The site on this bacterial type II toxin-antitoxin system HicA family toxin poses an awkward chemical problem. It mixes flexible, polar side chains with glycine-containing loops and a scattering of hydrophobic residues. Water already suits much of such a surface, so a binder has to offer something worth the exchange.

The target's sequence is: MPTLGPIKRVDLLRYLKQLGFTGPYPGGNHQFMQQGSLKVWLPNPHQGDISKAFLSKILRQAGISREQWENL

The starting binder, a nanobody, is: QVQLQESGGGLVQAGGSLRLSCAASGFNVRYYATGWYRQAPGKEREFVAWIGVNGNTDYADSVKGRFTISRDNAKNTVYLQMNSLKPEDTAVYYCARPDVGGPGDSYYWGQGTQVTVSS

Folding the sequences together gives this model.
């Protein structure tokens, strides 16, 4: 079960697919995941783990509560 | 073991309605996005409707306003309410869930249920 902490990019992508996002897709300087019209922008692939702060921002953009996230 | 079982298909006249059900086992529909796809004879499988964990829905343009996807977490079941059916809706309808361990476009599929719409 994921926590609200640093996460590997590959694990984040797997959880976003579970949540209903497709991708990643190319877009300007950054890739994004998409669910309908909703886009969630990803950090560059070579920047190491995704920080707690960045993960929190992604979950807020995706409309995913902490409870929903931690029960994945 | 992940399983998806569709039901509710049948023969219906144009303008009629059907409700499809997708009973899931081996996972909780509360925590996985689920969708409906369809395949007519000789055609590729095409997207119909999608419901995410957060409850957001998306539909193919050809079915918007006529089809509604919904989820009942207590019954671990996803539904497709199909109204104003047309002959071009005739297809085998499949329930699908992302295979998060597989390649990016991998899904678990049900066996399918036939929907036939006559004039």
């Amino acid at each position: 079960m994921p926590t609200l902490g640093p996460i590997k990019r590959v694990d984040l992508l797997r959880y976003l697919k579970q949540l209903g996002f497709t991708g990643p897709y190319p877009g300007g300087n950054h890739q994004f995941m998409q669910q309908g019209s909703l886009k969630v922008w990803l950090p560059n692939p070579h920047q190491g783990d995704i920080s707690k702060a960045f993960l929190s921002k992604i979950l807020r953009q995706a409309g995913i509560s902490r409870e929903q996230w931690e029960n994945l | 073991q992940v399983q998806l079982q569709e039901s509710g298909g049948g023969l219906v006249q144009a303008g009629g309605s059907l409700r499809l059900s997708c009973a899931a086992s081996g996972f909780n529909v509360r925590y996985y996005a689920t969708g409906w796809y369809r395949q007519a004879p000789g055609k590729e499988r095409e997207f119909v409707a999608w419901i995410g964990v957060n409850g957001n829905t998306d539909y193919a343009d050809s079915v918007k306003g006529r089809f509604t996807i919904s989820r009942d977490n207590a019954k671990n079941t996803v539904y497709l309410q199909m109204n104003s059916l047309k002959p071009e809706d005739t297809a085998v309808y499949y329930c699908a869930r992302p295979d998060v361990g597989g390649p990016g476009d991998s899904y678990y599929w049900g066996q399918g249920t036939q929907v036939t719409v006559s004039s």

All structures and outcomes here are computed, and none is measured in an experiment. Residues are numbered sequentially along each chain, not by an antibody scheme. Every mutation is in the binder, and each mutant is compared with the parent, the best design so far.

## G101Y

What verdict would you give G101Y? Favourable: predicted binding goes up. The glycine in CDR3 has no steady contact with the target, whereas tyrosine packs against the target's helical R14. An aromatic ring offers a broad surface for arginine to lie against, which plausibly explains the gain. This mutant becomes the parent.

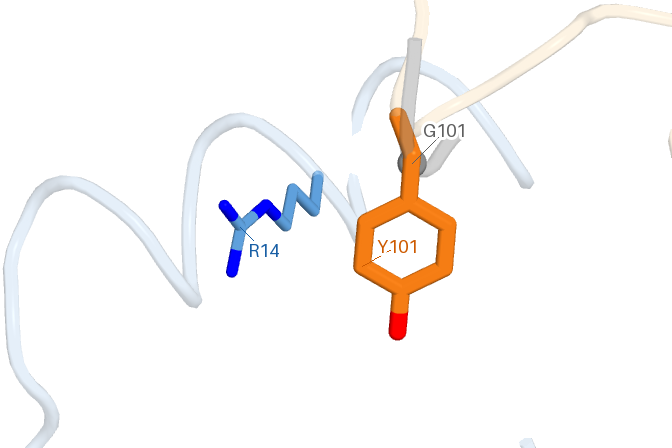
G101Y beside target R14, with the old residue in gray, the new in orange and the target in blue. The close-ups each come from a single predicted structure, whose polar contacts are dashed; the discussion ignores those that don't recur across predictions.

## Y31Q

How does Y31Q look? Unremarkable, with predicted binding about the same. In CDR1, tyrosine rests against target N71 while its backbone hydrogen-bonds to target Q18. Glutamine keeps that bond, hydrogen-bonds to the backbone of N71 and reaches target L72. The exchange appears even, and the parent keeps Y31.

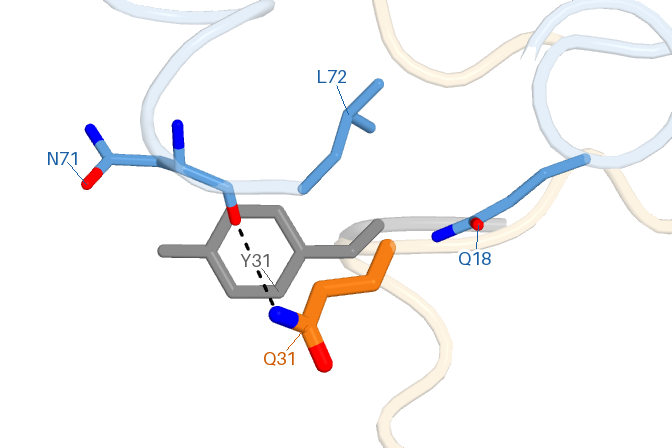
Y31Q with target Q18, N71 and L72.

## D58N

Is D58N a help, a hindrance or neither? A help to predicted binding. The CDR2 aspartate only grazes target G36, and asparagine just brushes Q35, G36 and S37. The clearer changes lie elsewhere: binder Y31 now meets target L72, binder V53 forms a backbone-to-backbone hydrogen bond with target L19, and binder N54 hydrogen-bonds to target Q35. Removing the charge may let the loops settle more closely. N58 is carried forward.

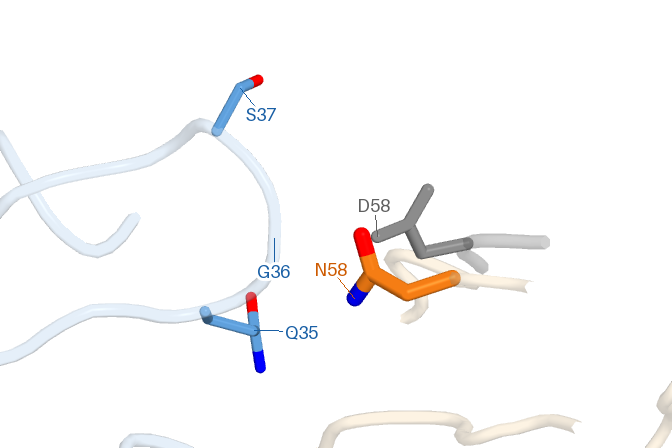
D58N with target Q35, G36 and S37.

## N54V

Verdict on N54V? Strongly detrimental to predicted binding. The CDR2 asparagine hydrogen-bonds to target Q35 and the backbone of A62, and lies against I64. With valine, the complex has no reliably modelled arrangement. A branched hydrocarbon cannot replace the amide's hydrogen bonds, a likely reason for the loss.

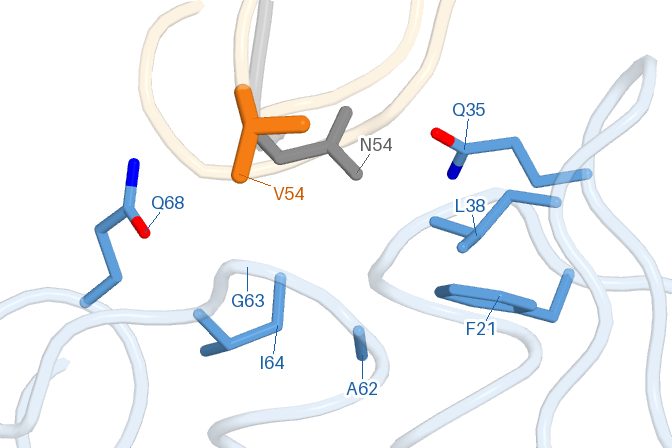
N54V among target residues including Q35, A62 and I64.

## N54R

What verdict would you give N54R? Very unfavourable: predicted binding goes far down, and the binder's placement becomes uncertain. Arginine can donate hydrogen bonds, but it is charged and much longer than asparagine. The space by target Q35, A62 and I64 seems to need a compact polar group, so N54 stays.

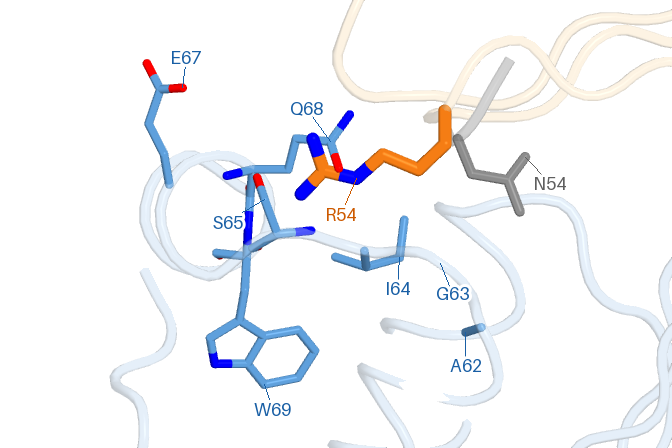
N54R laid onto the parent's pose, near target residues including A62, G63 and I64.

## N58Q

How does N58Q look? Unremarkable, with modelled binding essentially unchanged. The extra methylene turns asparagine's glancing approach into packing against target Q35 and G36. Closer contact alone apparently earns little here, and the parent keeps N58.

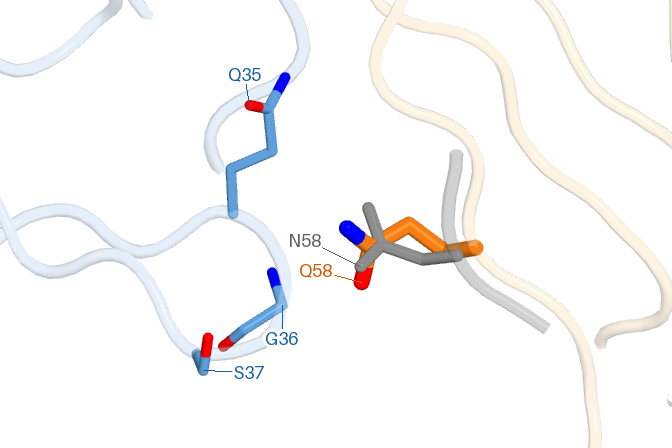
N58Q with target Q35, G36 and S37.

## Y32L

Does Y32L help, hinder or do neither? It greatly hinders predicted binding. The CDR1 tyrosine lies against target Q18, which the backbones of binder Y31 and A33 also engage. The leucine mutant cannot be placed with confidence. Hydrophobicity without a flat ring may be too little to support this cluster.

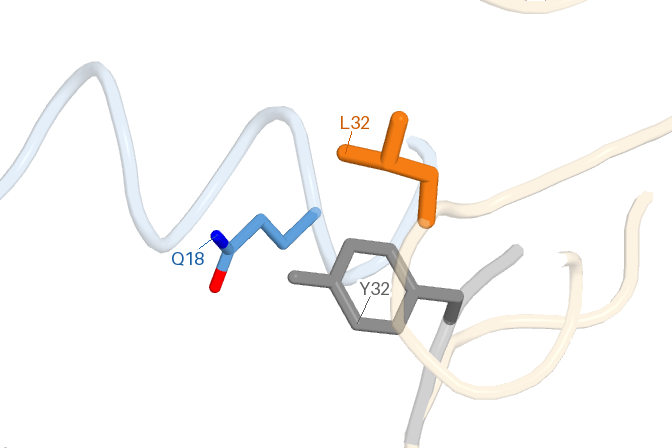
Y32L beside target Q18.

## Y101Q

Verdict on Y101Q? Detrimental to predicted binding. Glutamine gives up tyrosine's packing against target R14 and finds no lasting replacement. Binder N58 gains a hydrogen bond to the backbone of target G36, but that apparently fails to pay for the missing ring.

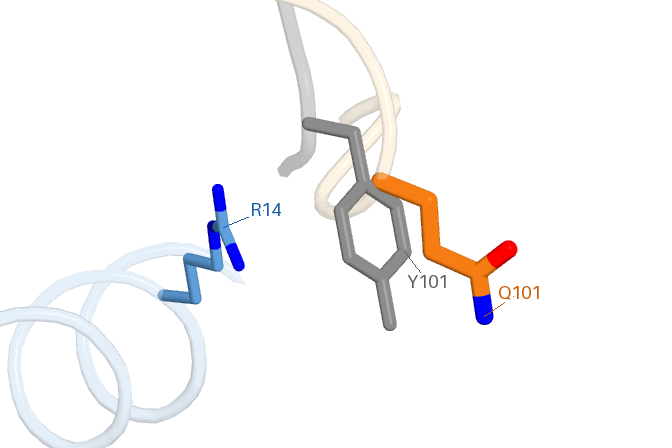
Y101Q beside target R14.

## Y101D

What verdict would you give Y101D? Unfavourable: predicted binding goes down. Aspartate replaces the ring's packing with a salt bridge to target R14, which sounds attractive. Yet binder Y31 loses target L72, and binder V53 and N54 lose their hydrogen bonds to target L19 and Q35. The charge pair may come at the expense of the wider fit. Y101 stays.

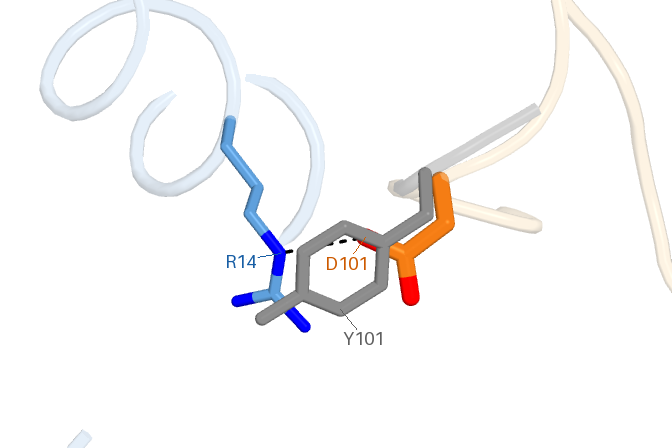
Y101D beside target R14.

## Y31F

How does Y31F look? Very poor: predicted binding deteriorates sharply. Phenylalanine lacks only tyrosine's hydroxyl. It keeps the backbone bond to target Q18 and the packing against N71, but no longer reaches L72. The polar tip seems to matter, although this modest contact change does not fully explain so large a drop.

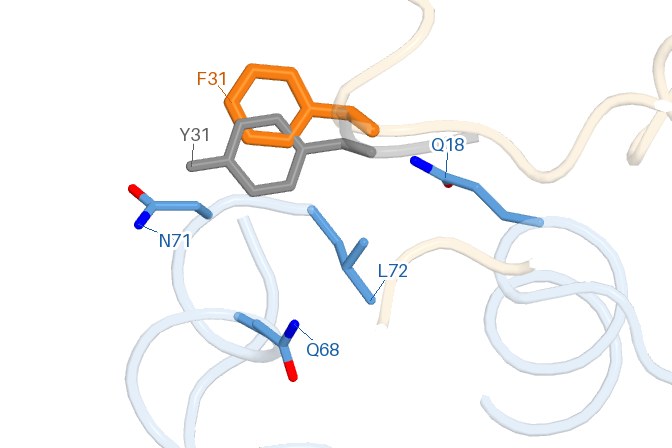
Y31F with target Q18, Q68, N71 and L72.

## Y32E

Is Y32E a help, a hindrance or neither? A major hindrance to predicted binding. A flexible, charged side chain replaces the ring against target Q18, and no dependable binding geometry emerges. Glutamate could in principle hydrogen-bond to glutamine, but it probably offers too little packing surface and is costly to take out of water.

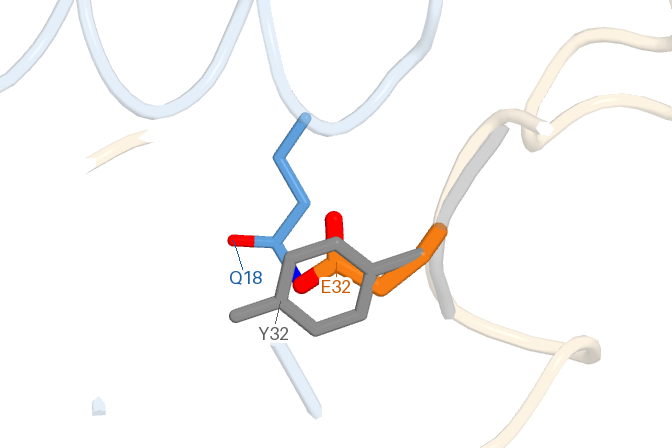
Y32E laid onto the parent's pose beside target Q18.

## Y32N

Verdict on Y32N? Highly detrimental to predicted binding, again leaving the binder's position in doubt. A neutral amide fails to replace tyrosine against target Q18, just as a hydrocarbon and an acid do. That suggests a need for tyrosine's size and shape, and the parent keeps Y32.

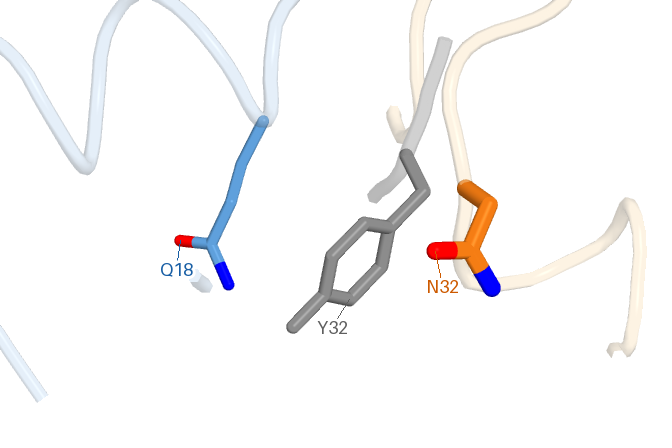
Y32N beside target Q18.

## N58H

What verdict would you give N58H? Favourable: predicted binding goes up. Histidine sits against target Q35 and G36, which asparagine only skims. Glutamine reaches the same residues without a gain, so the contacts alone do not explain the result; perhaps the rigid ring fits better. This mutant becomes the parent.

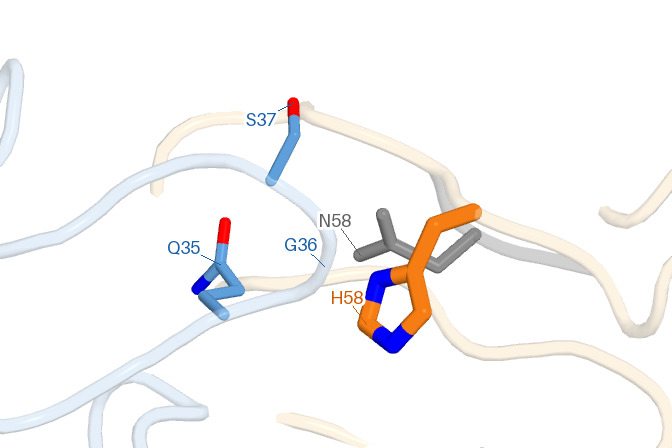
N58H with target Q35, G36 and S37.

## H58S

How does H58S look? Very poor: modelled binding deteriorates greatly. Serine loses histidine's hold on target Q35 and G36, and binder N54 loses its hydrogen bond to Q35. Serine is probably too short to support this part of the interface, so H58 stays.

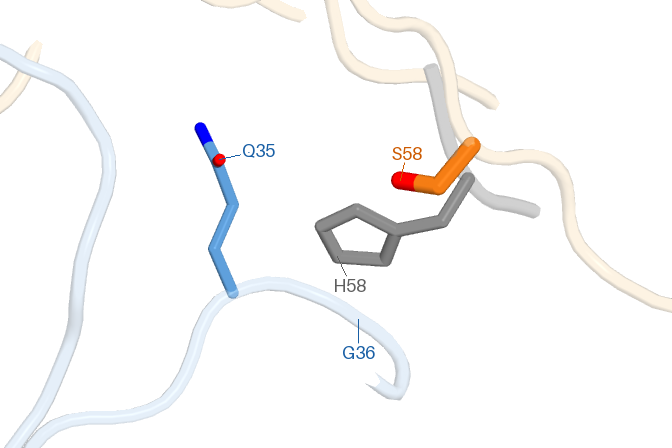
H58S with target Q35 and G36.

## P98L

Does P98L help, hinder or do neither? It severely hinders predicted binding. Both residues pack against target K17 from CDR3, so the local contacts offer no explanation. Farther off, binder Y31 loses target L72. Proline restricts the backbone and may hold the loop in a useful shape. The parent keeps it.

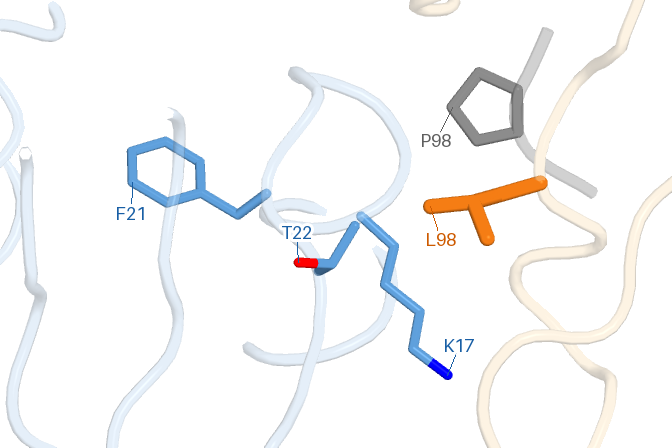
P98L with target K17, F21 and T22.

## Y31S

Verdict on Y31S? Detrimental to predicted binding. Serine retains the backbone bond to target Q18 and hydrogen-bonds to the backbone of N71, but gives up packing against N71 and L72. Binder W50 also stops packing against target G20. A hydroxyl without enough reach seems insufficient, and Y31 stays.

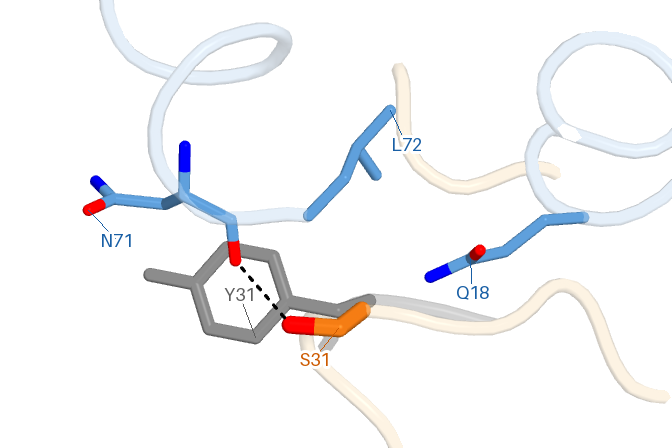
Y31S with target Q18, N71 and L72.

## The resulting design

The best design is the N58H mutant, which differs from the start by D58H/G101Y. Its predicted binding is far better than the start's, and its interface is modelled with confidence.

Its sequence is: QVQLQESGGGLVQAGGSLRLSCAASGFNVRYYATGWYRQAPGKEREFVAWIGVNGNTHYADSVKGRFTISRDNAKNTVYLQMNSLKPEDTAVYYCARPDVYGPGDSYYWGQGTQVTVSS

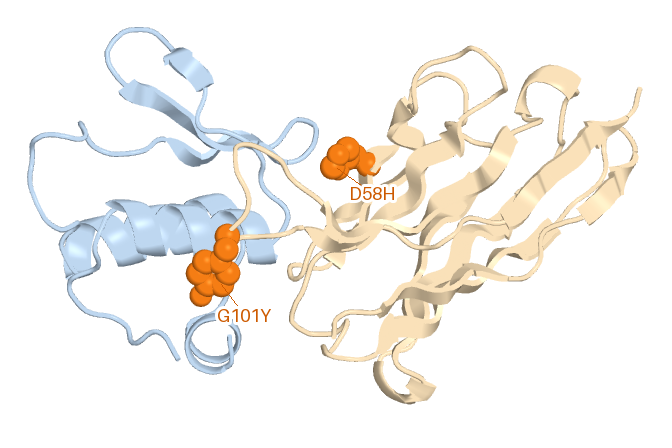
The final complex, with the target pale blue, the binder pale orange and the D58H/G101Y side chains as orange spheres.

## What this target wants

The predictions favour a binder that surrounds the target's R14 to L19 helical stretch. Binder Y31, A33 and V53 supply backbone hydrogen bonds, while Y32, P98, V100 and Y101 supply packing. Tyrosine is preferred at 32 and 101, proline at 98, and a long side chain with a polar tip, tyrosine or glutamine, at 31. Binder W50, G104 and D105 add hydrogen bonds to target G20, K17 and G23, though alternatives there are untested.

Around target Q35, the predictions favour a compact amide at binder position 54 and histidine at 58. They argue against valine or arginine at 54, aspartate or serine at 58, phenylalanine or serine at 31, and trading the rings at 32 or 101 for smaller side chains, even when a salt bridge is on offer.